# Designing a nanobody against a HicB family protein

The target is a bacterial HicB family protein: MKYAIVVAFSDEDEGYIATVPELPGCSAFGDTEEDAIKEVKIAASLWLSAATKAGRKAPEPIVEKQFKGRFPLRLPGDLRRKLELEAKRKGVSLNQLILQRIA

The starting binder is a nanobody, numbered sequentially along its chain: EVQLVESGGGLVQPGGSLTLSCAASGFTISSYLMAWYRQAPGKKRELVAGVTYEGDAEYMDSVKGRFTISRDNAKNSVYLQMNSLRAEDTAVYYCAAAKGFMFRPSYWGQGTLVTVSS

Predicted complex (target, then binder):
Amino acid sequence: MKYAIVVAFSDEDEGYIATVPELPGCSAFGDTEEDAIKEVKIAASLWLSAATKAGRKAPEPIVEKQFKGRFPLRLPGDLRRKLELEAKRKGVSLNQLILQRIA
Amino acid sequence: EVQLVESGGGLVQPGGSLTLSCAASGFTISSYLMAWYRQAPGKKRELVAGVTYEGDAEYMDSVKGRFTISRDNAKNSVYLQMNSLRAEDTAVYYCAAAKGFMFRPSYWGQGTLVTVSS
Repeated sequence: MKYAIVVAFSDEDEGYIATVPELPGCSAFGDTEEDAIKEVKIAASLWLSAATKAGRKAPEPIVEKQFKGRFPLRLPGDLRRKLELEAKRKGVSLNQLILQRIA
Repeated sequence: EVQLVESGGGLVQPGGSLTLSCAASGFTISSYLMAWYRQAPGKKRELVAGVTYEGDAEYMDSVKGRFTISRDNAKNSVYLQMNSLRAEDTAVYYCAAAKGFMFRPSYWGQGTLVTVSS
């Protein structure tokens, strides 16, 4: 399965919840991580079958996408101002500063 | 009042067949993912099979090729055809309904006992 699975313990359910973030609404519960993973794979297969029958394409798995190196970033004005001033203080471009902070 | 009522359980010989039924009342199954679970003595409840509202089915590996889940939305019912039964299939079988594709059921039946024994 090429979609990511996220497994976490839920105190509320007293067990493990597995989700497939790339398939919205796809999740399963299990008493162990292994059981939750097994069940969420069944749920994912059914999710994909339902999408096909509804005429929707399956989401492209993120691990298979090719990303371009450029995309527009929208910033609130106050945040933009703070980053511009910090970039000037540090002697770097805004782009360099943002990359340094998110890396 | 929401109810899921299983029926069709019983004693069967190894290699035999059995059909379980689940009748829903108090809600319509047409928008639910329907599933069968089972619980063997001393074990945790486990998923057996699931079926979408459009009839697509998937199975756990332990029953694949031997069990068939189906639904009849007009009769508000779900079925489990069990073939080539084995001793390890002995369990209480539960019908369950889940919203969307969340195998965390909202409704559970009371269960029906299947015993596979010589």

All structures and binding outcomes here are computed predictions, with no experiments behind them.

1. Would swapping the starting design for the T52D variant improve predicted binding? Result: No, it is a large setback. The binder's T52, in CDR2, rests against L46 on a target helix, and with aspartate there the nanobody has no reliable placement on the target. A likely reason is the cost of pressing a charged group, which prefers water, against a greasy leucine. The starting design remains the baseline.

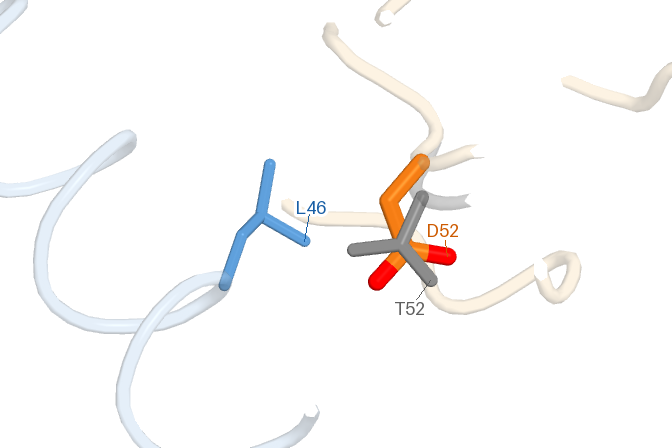
T52D beside target L46, with the old side chain in gray, the new one in orange and the target in blue. Only one of the repeated predictions is pictured each time, with dashes for its possible hydrogen bonds; only those that persist from model to model count as bonds in the text.

2. Does E58Y disrupt the binder's modelled association with the target? Result: Yes, severely. In the baseline, E58 of CDR2 hydrogen-bonds to target S45 and lies against target I42 and L46. The candidate yields no trustworthy complex to inspect, but a bulky, rigid ring may not fit where the flexible glutamate reaches the serine. The change is dropped.

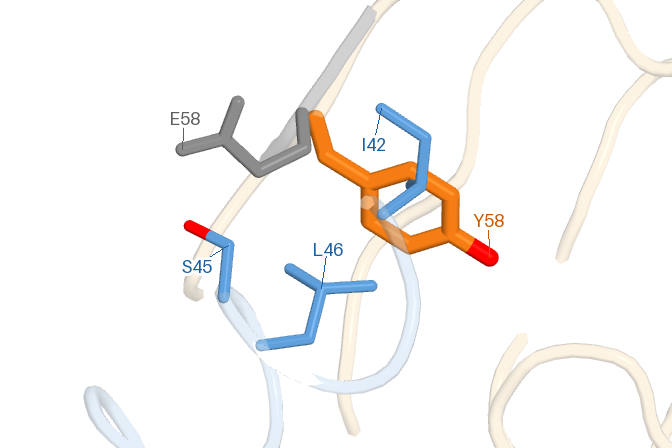
E58Y, overlaid on the baseline pose, with target I42, S45 and L46.

3. Would F101L together with F103N hurt the binder's grip? Result: Yes, predicted binding is much weaker. Both CDR3 phenylalanines make backbone hydrogen bonds to a target strand. F101 also meets target L46, W47 and A50, while F103 sits among target A28, E39, I42, A43 and L46. Without the rings, no convincing binding arrangement emerges. Lost hydrophobic packing is a plausible cause, though this candidate cannot divide the blame between its changes. Neither is kept.

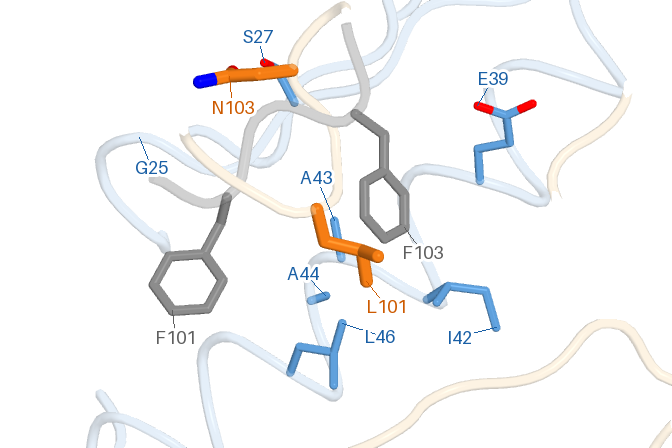
F101L and F103N, overlaid on the baseline pose, with target residues including S27, I42, A43 and L46.

4. Does E54Q compromise recognition of the target? Result: No, predicted recognition is essentially unaffected. E54 in CDR2 leans on target K53, and glutamine does the same. The two side chains have nearly the same shape, so the negative charge appears to add little here, even next to a lysine. The baseline keeps E54.

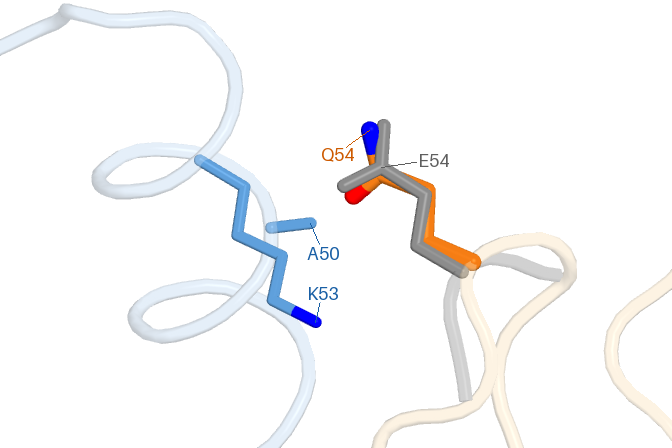
E54Q with target A50 and K53.

5. Does F101M weaken or strengthen the binder's grip? Result: It greatly weakens the predicted grip. Methionine is hydrophobic too, yet when it replaces the CDR3 ring lying against target L46, W47 and A50, the binder's position becomes uncertain. This patch seems to need more than grease, perhaps the broad, flat face of phenylalanine. F101 stays.

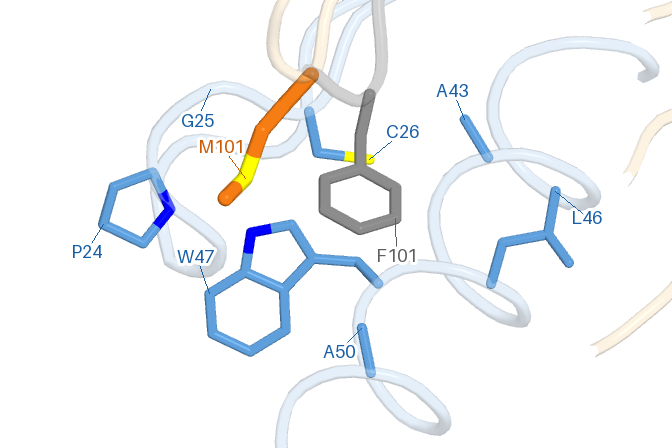
F101M, overlaid on the baseline pose, with target residues including C26, L46, W47 and A50.

6. Would trading the baseline for the Y53W variant give a better hit against the target? Result: Yes, a predicted improvement. Neither tyrosine nor tryptophan at this CDR2 position keeps up a contact with the target, so the contacts do not explain the gain. The larger ring might influence the shape of the loop, but that is a guess. Y53W joins the baseline.

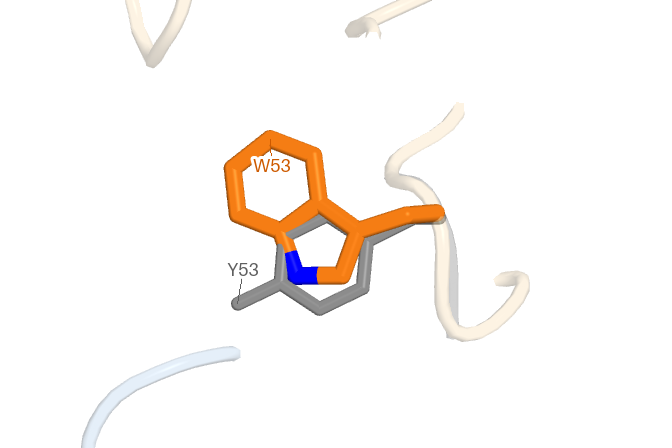
Y53W, with no target residue near enough to be drawn.

7. Does F101L disrupt association with the target? Result: Yes, modelled association is badly disrupted. This time leucine comes without a change at binder position 103, and there is still no dependable complex. Its shorter, branched side chain probably cannot cover target L46, W47 and A50 as the CDR3 phenylalanine does. The baseline is unchanged.

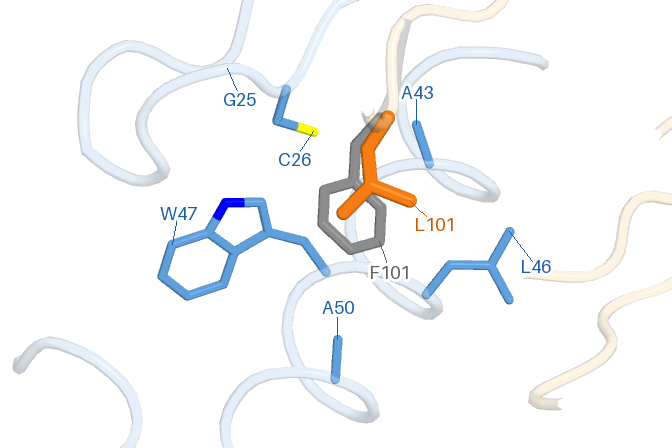
F101L with target residues including A43, L46, W47 and A50.

8. Would the F101D variant hurt the binder's hold on the target? Result: Yes, binding is expected to be far weaker. Aspartate takes away the ring and offers a small, charged group to the nonpolar patch around target W47, and the nanobody finds no clear way to sit. Since methionine and leucine also fare badly, losing the ring may be reason enough, whatever the charge adds. F101 is retained.

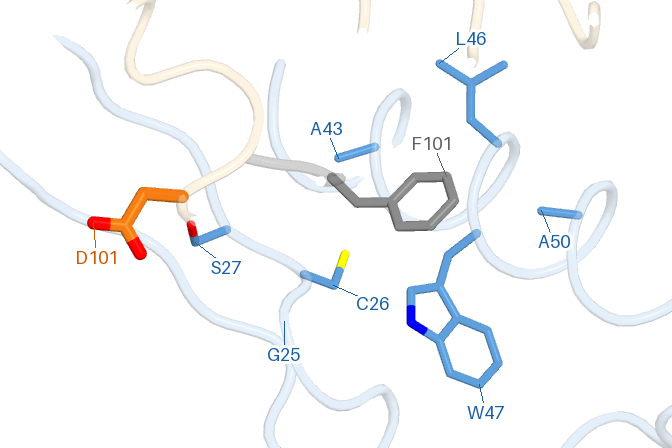
F101D, overlaid on the baseline pose, with target residues including S27, L46, W47 and A50.

9. Does M102Q compromise recognition of the target? Result: No, predicted recognition improves. This CDR3 residue lies between the two phenylalanines and only grazes target G25 and S27, as either methionine or glutamine. The contacts therefore offer no clear explanation, although a polar side chain may be more comfortable in a spot that the target hardly covers. M102Q is carried forward alongside Y53W.

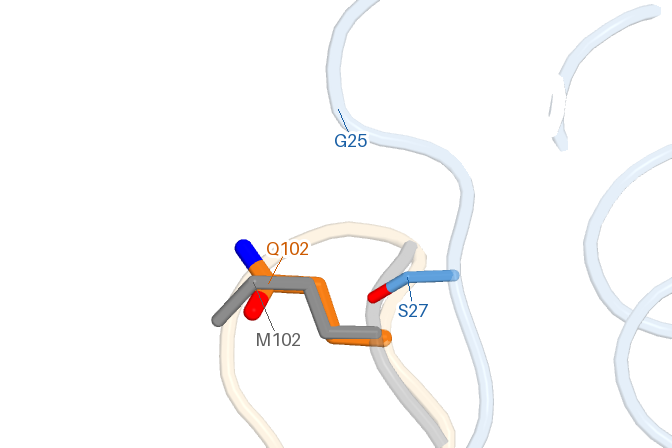
M102Q with target G25 and S27.

10. Do G50R and R104S together weaken or strengthen the grip? Result: They sharply weaken the computed grip. G50 in CDR2 just brushes target L46, while R104 in CDR3 forms a salt bridge with target D13 and lies against target I17 and F29. With both changed, the binder cannot be placed with confidence. A long, charged arginine could crowd the helix where glycine takes almost no room, and serine is too short to reproduce R104's contacts. Either or both could be responsible, and neither is adopted.

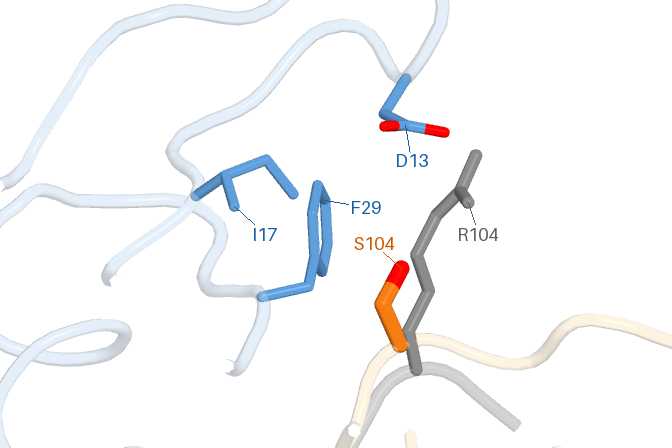
R104S with target D13, I17 and F29.

11. Would replacing the baseline with a variant carrying E58D and A98I improve binding? Result: Yes, the prediction is an improvement. The shorter D58 in CDR2 preserves the hydrogen bond to target S45 and the contact with target L46, and also meets target I42. Binder position 98 has no lasting target contact before or after. Elsewhere, binder L33 now touches target L46, binder E54 touches target K53, and binder L47 gains a backbone hydrogen bond to target E39. In exchange, binder F103 loses its backbone bond with target F29 and its packing against target I42 and L46. The interface seems to resettle, and neither change can be credited alone. Both enter the baseline.

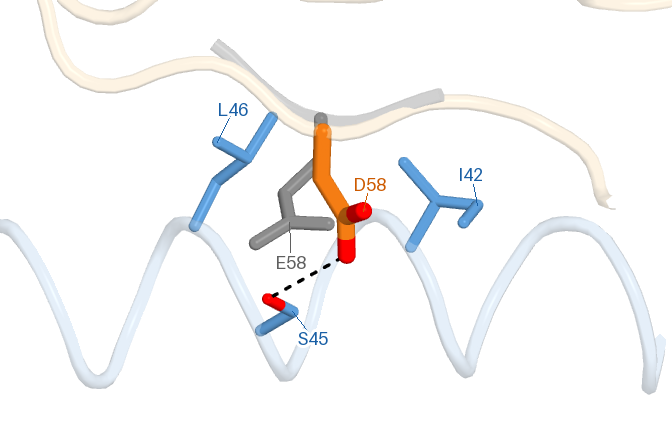
E58D with target I42, S45 and L46.

12. Does combining E54G with Q102V disrupt association? Result: No, predicted association is about the same. In CDR2, E54's packing against target K53 gives way to a backbone hydrogen bond from glycine to that lysine. In CDR3, Q102 by now has a backbone-to-backbone hydrogen bond with target G25, and valine maintains it. Backbone contacts need no particular side chain, which may explain the tolerance. With no clear gain, the baseline stands.

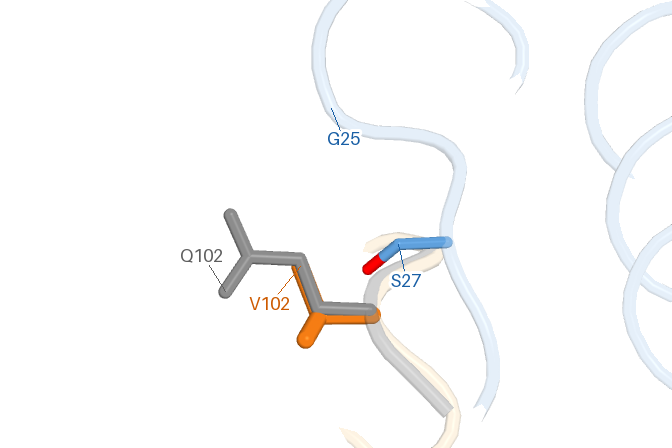
Q102V with target G25 and S27.

13. Would F103N on its own hurt the binder's grip? Result: Yes, it is predicted to weaken binding. In the baseline, F103 of CDR3 bonds to the backbone of target S27 and nestles against target A28 and A43. Asparagine touches target I17, S27, A28 and F29, with backbone hydrogen bonds to that serine and phenylalanine, but loses target A43 on the helix. Binder W53 also picks up target A50, while binder Q102 loses its bond to target G25. The added contacts apparently cannot replace a hydrophobic ring between strand and helix, so F103 stays.

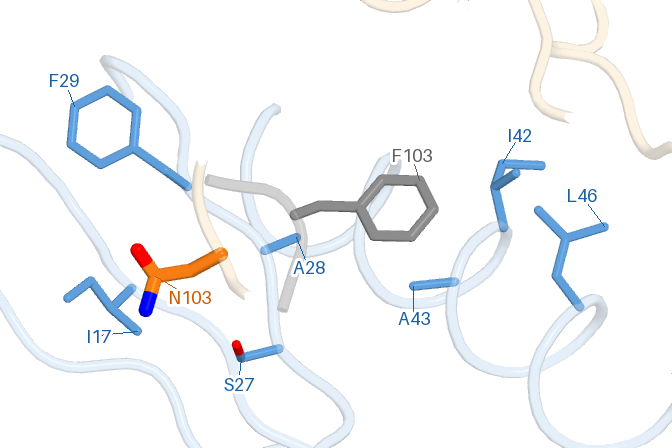
F103N with target residues including I17, S27, A28, F29 and A43.

14. Does T52M paired with F101L compromise recognition? Result: Yes, modelled recognition is heavily compromised. M52 in CDR2 touches target L46, as threonine does. L101 in CDR3 holds on to target W47 and the backbone bond with target S27, but no longer reaches target L46 or A50. Other contacts shift, with gains at target F29, I42 and S49 and losses at target G25 and E39. F101L is the natural suspect given candidate 7, though T52M may contribute. Both are discarded.

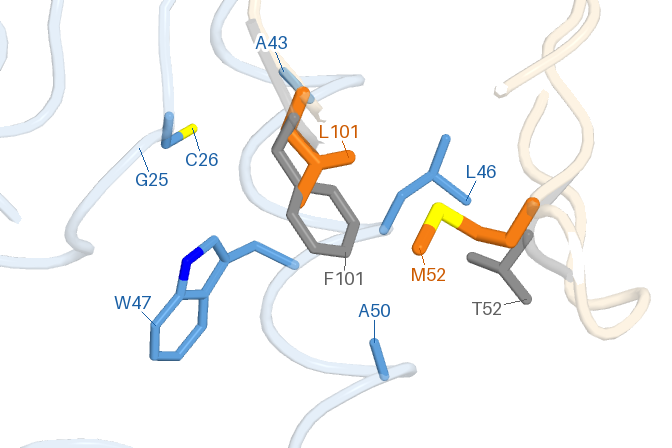
T52M and F101L with target residues including L46, W47 and A50.

15. Does Y59W loosen or tighten the binder's grip? Result: Neither, the predicted grip is essentially unchanged. Tyrosine at this CDR2 position makes only glancing contact with target I42, and so does tryptophan. The larger ring seems to find no additional surface to use. The baseline keeps Y59.

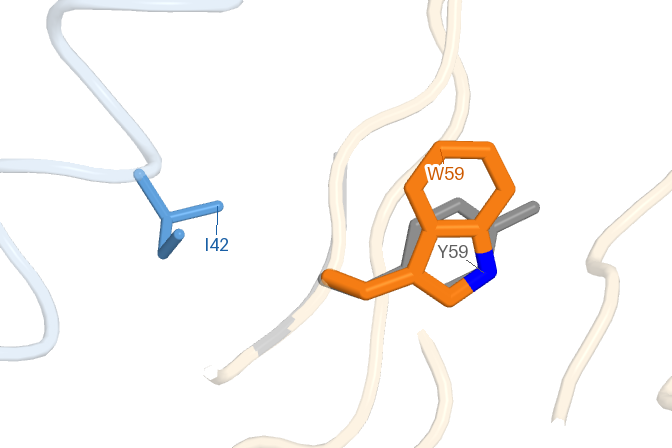
Y59W with target I42.

16. Would switching to the D56N variant improve our hit? Result: No, it is predicted to be a lateral move. D56 in CDR2 sits against target S49 and forms a salt bridge with target K53. Asparagine gives up the bridge but stays against the serine and hydrogen-bonds to its backbone. The new bond may offset the loss, or the bridge may be worth little to begin with. D56 remains.

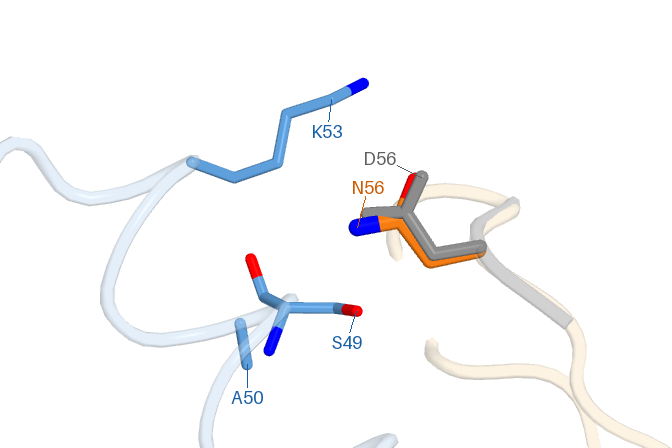
D56N with target S49, A50 and K53.

17. Does R104L disrupt the binder's association with the target? Result: No, computed association holds steady. Leucine at this CDR3 position loses the salt bridge to target D13 but still rests on target F29. Binder F103 regains its backbone bond with target F29, and binder M60 loses touch with target E39. The salt bridge thus looks dispensable, hinting that candidate 10 suffers from G50R or lost packing more than from lost charge. R104 stays in the baseline.

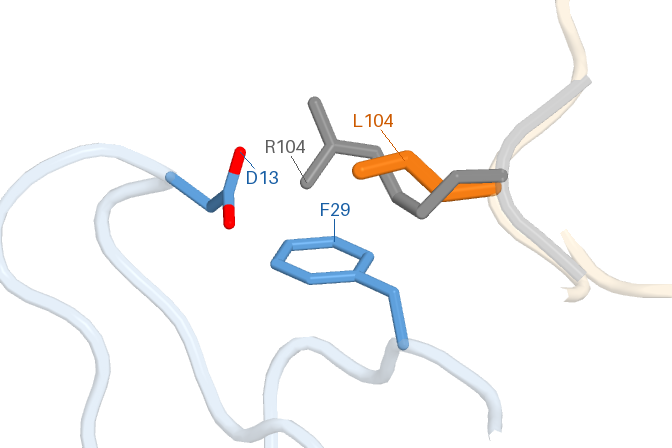
R104L with target D13 and F29.

18. Would the Q102S variant hurt the binder's grip? Result: No, binding is expected to stay about level. Serine keeps this CDR3 position's backbone bond with target G25 and adds a hydrogen bond to target S27. The extra bond brings no evident benefit, perhaps because it only replaces one with water. The baseline keeps Q102.

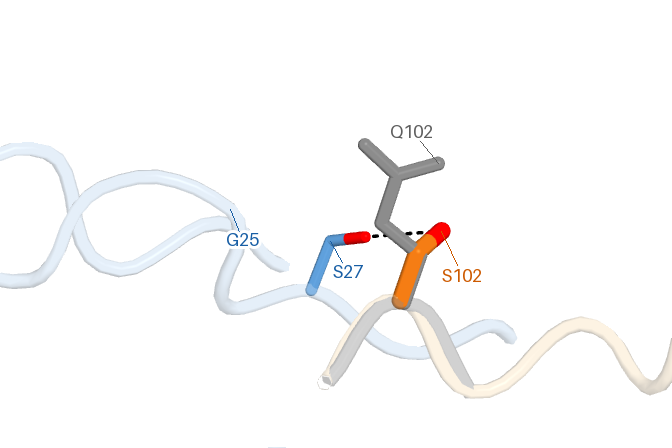
Q102S with target G25 and S27.

The best design overall is candidate 11, which carries Y53W, E58D, A98I and M102Q. Its predicted binding is far better than the starting design's, and its interface is modelled with confidence.

Its sequence is: EVQLVESGGGLVQPGGSLTLSCAASGFTISSYLMAWYRQAPGKKRELVAGVTWEGDADYMDSVKGRFTISRDNAKNSVYLQMNSLRAEDTAVYYCAAIKGFQFRPSYWGQGTLVTVSS

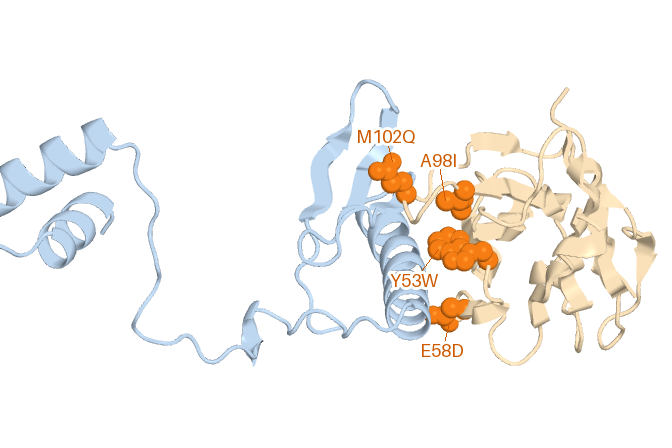
The whole final complex, with the target in pale blue, the binder in pale orange and the side chains that differ from the start as orange spheres.

So what does this target want from a binder? Above all, the predictions favor a CDR3 that pairs its backbone with the target strand at S27 and presents phenylalanines at binder positions 101 and 103. F101 covers target L46, W47 and A50, while F103 spans target A28 and A43.

Along the target helix, they favor keeping the small, uncharged binder T52 beside target L46, and a compact hydrogen-bonding residue at binder position 58 for target S45. Binder L33, L47 and M60 add packing along that helix, and binder K44 pairs with target D31, though none of these is varied here. In the binder, tryptophan at 53 and glutamine at 102 are favored for reasons the contacts leave open, and D58 and I98 are supported only as a pair.

Binder positions 54, 56, 59, 102 and 104 have some freedom, and the salt bridges to target D13 and K53 each appear replaceable when the neighboring packing survives. The predictions argue against removing either CDR3 ring at 101 or 103, even for another hydrophobic residue at 101, and against aspartate at 52, tyrosine at 58, or G50R combined with R104S.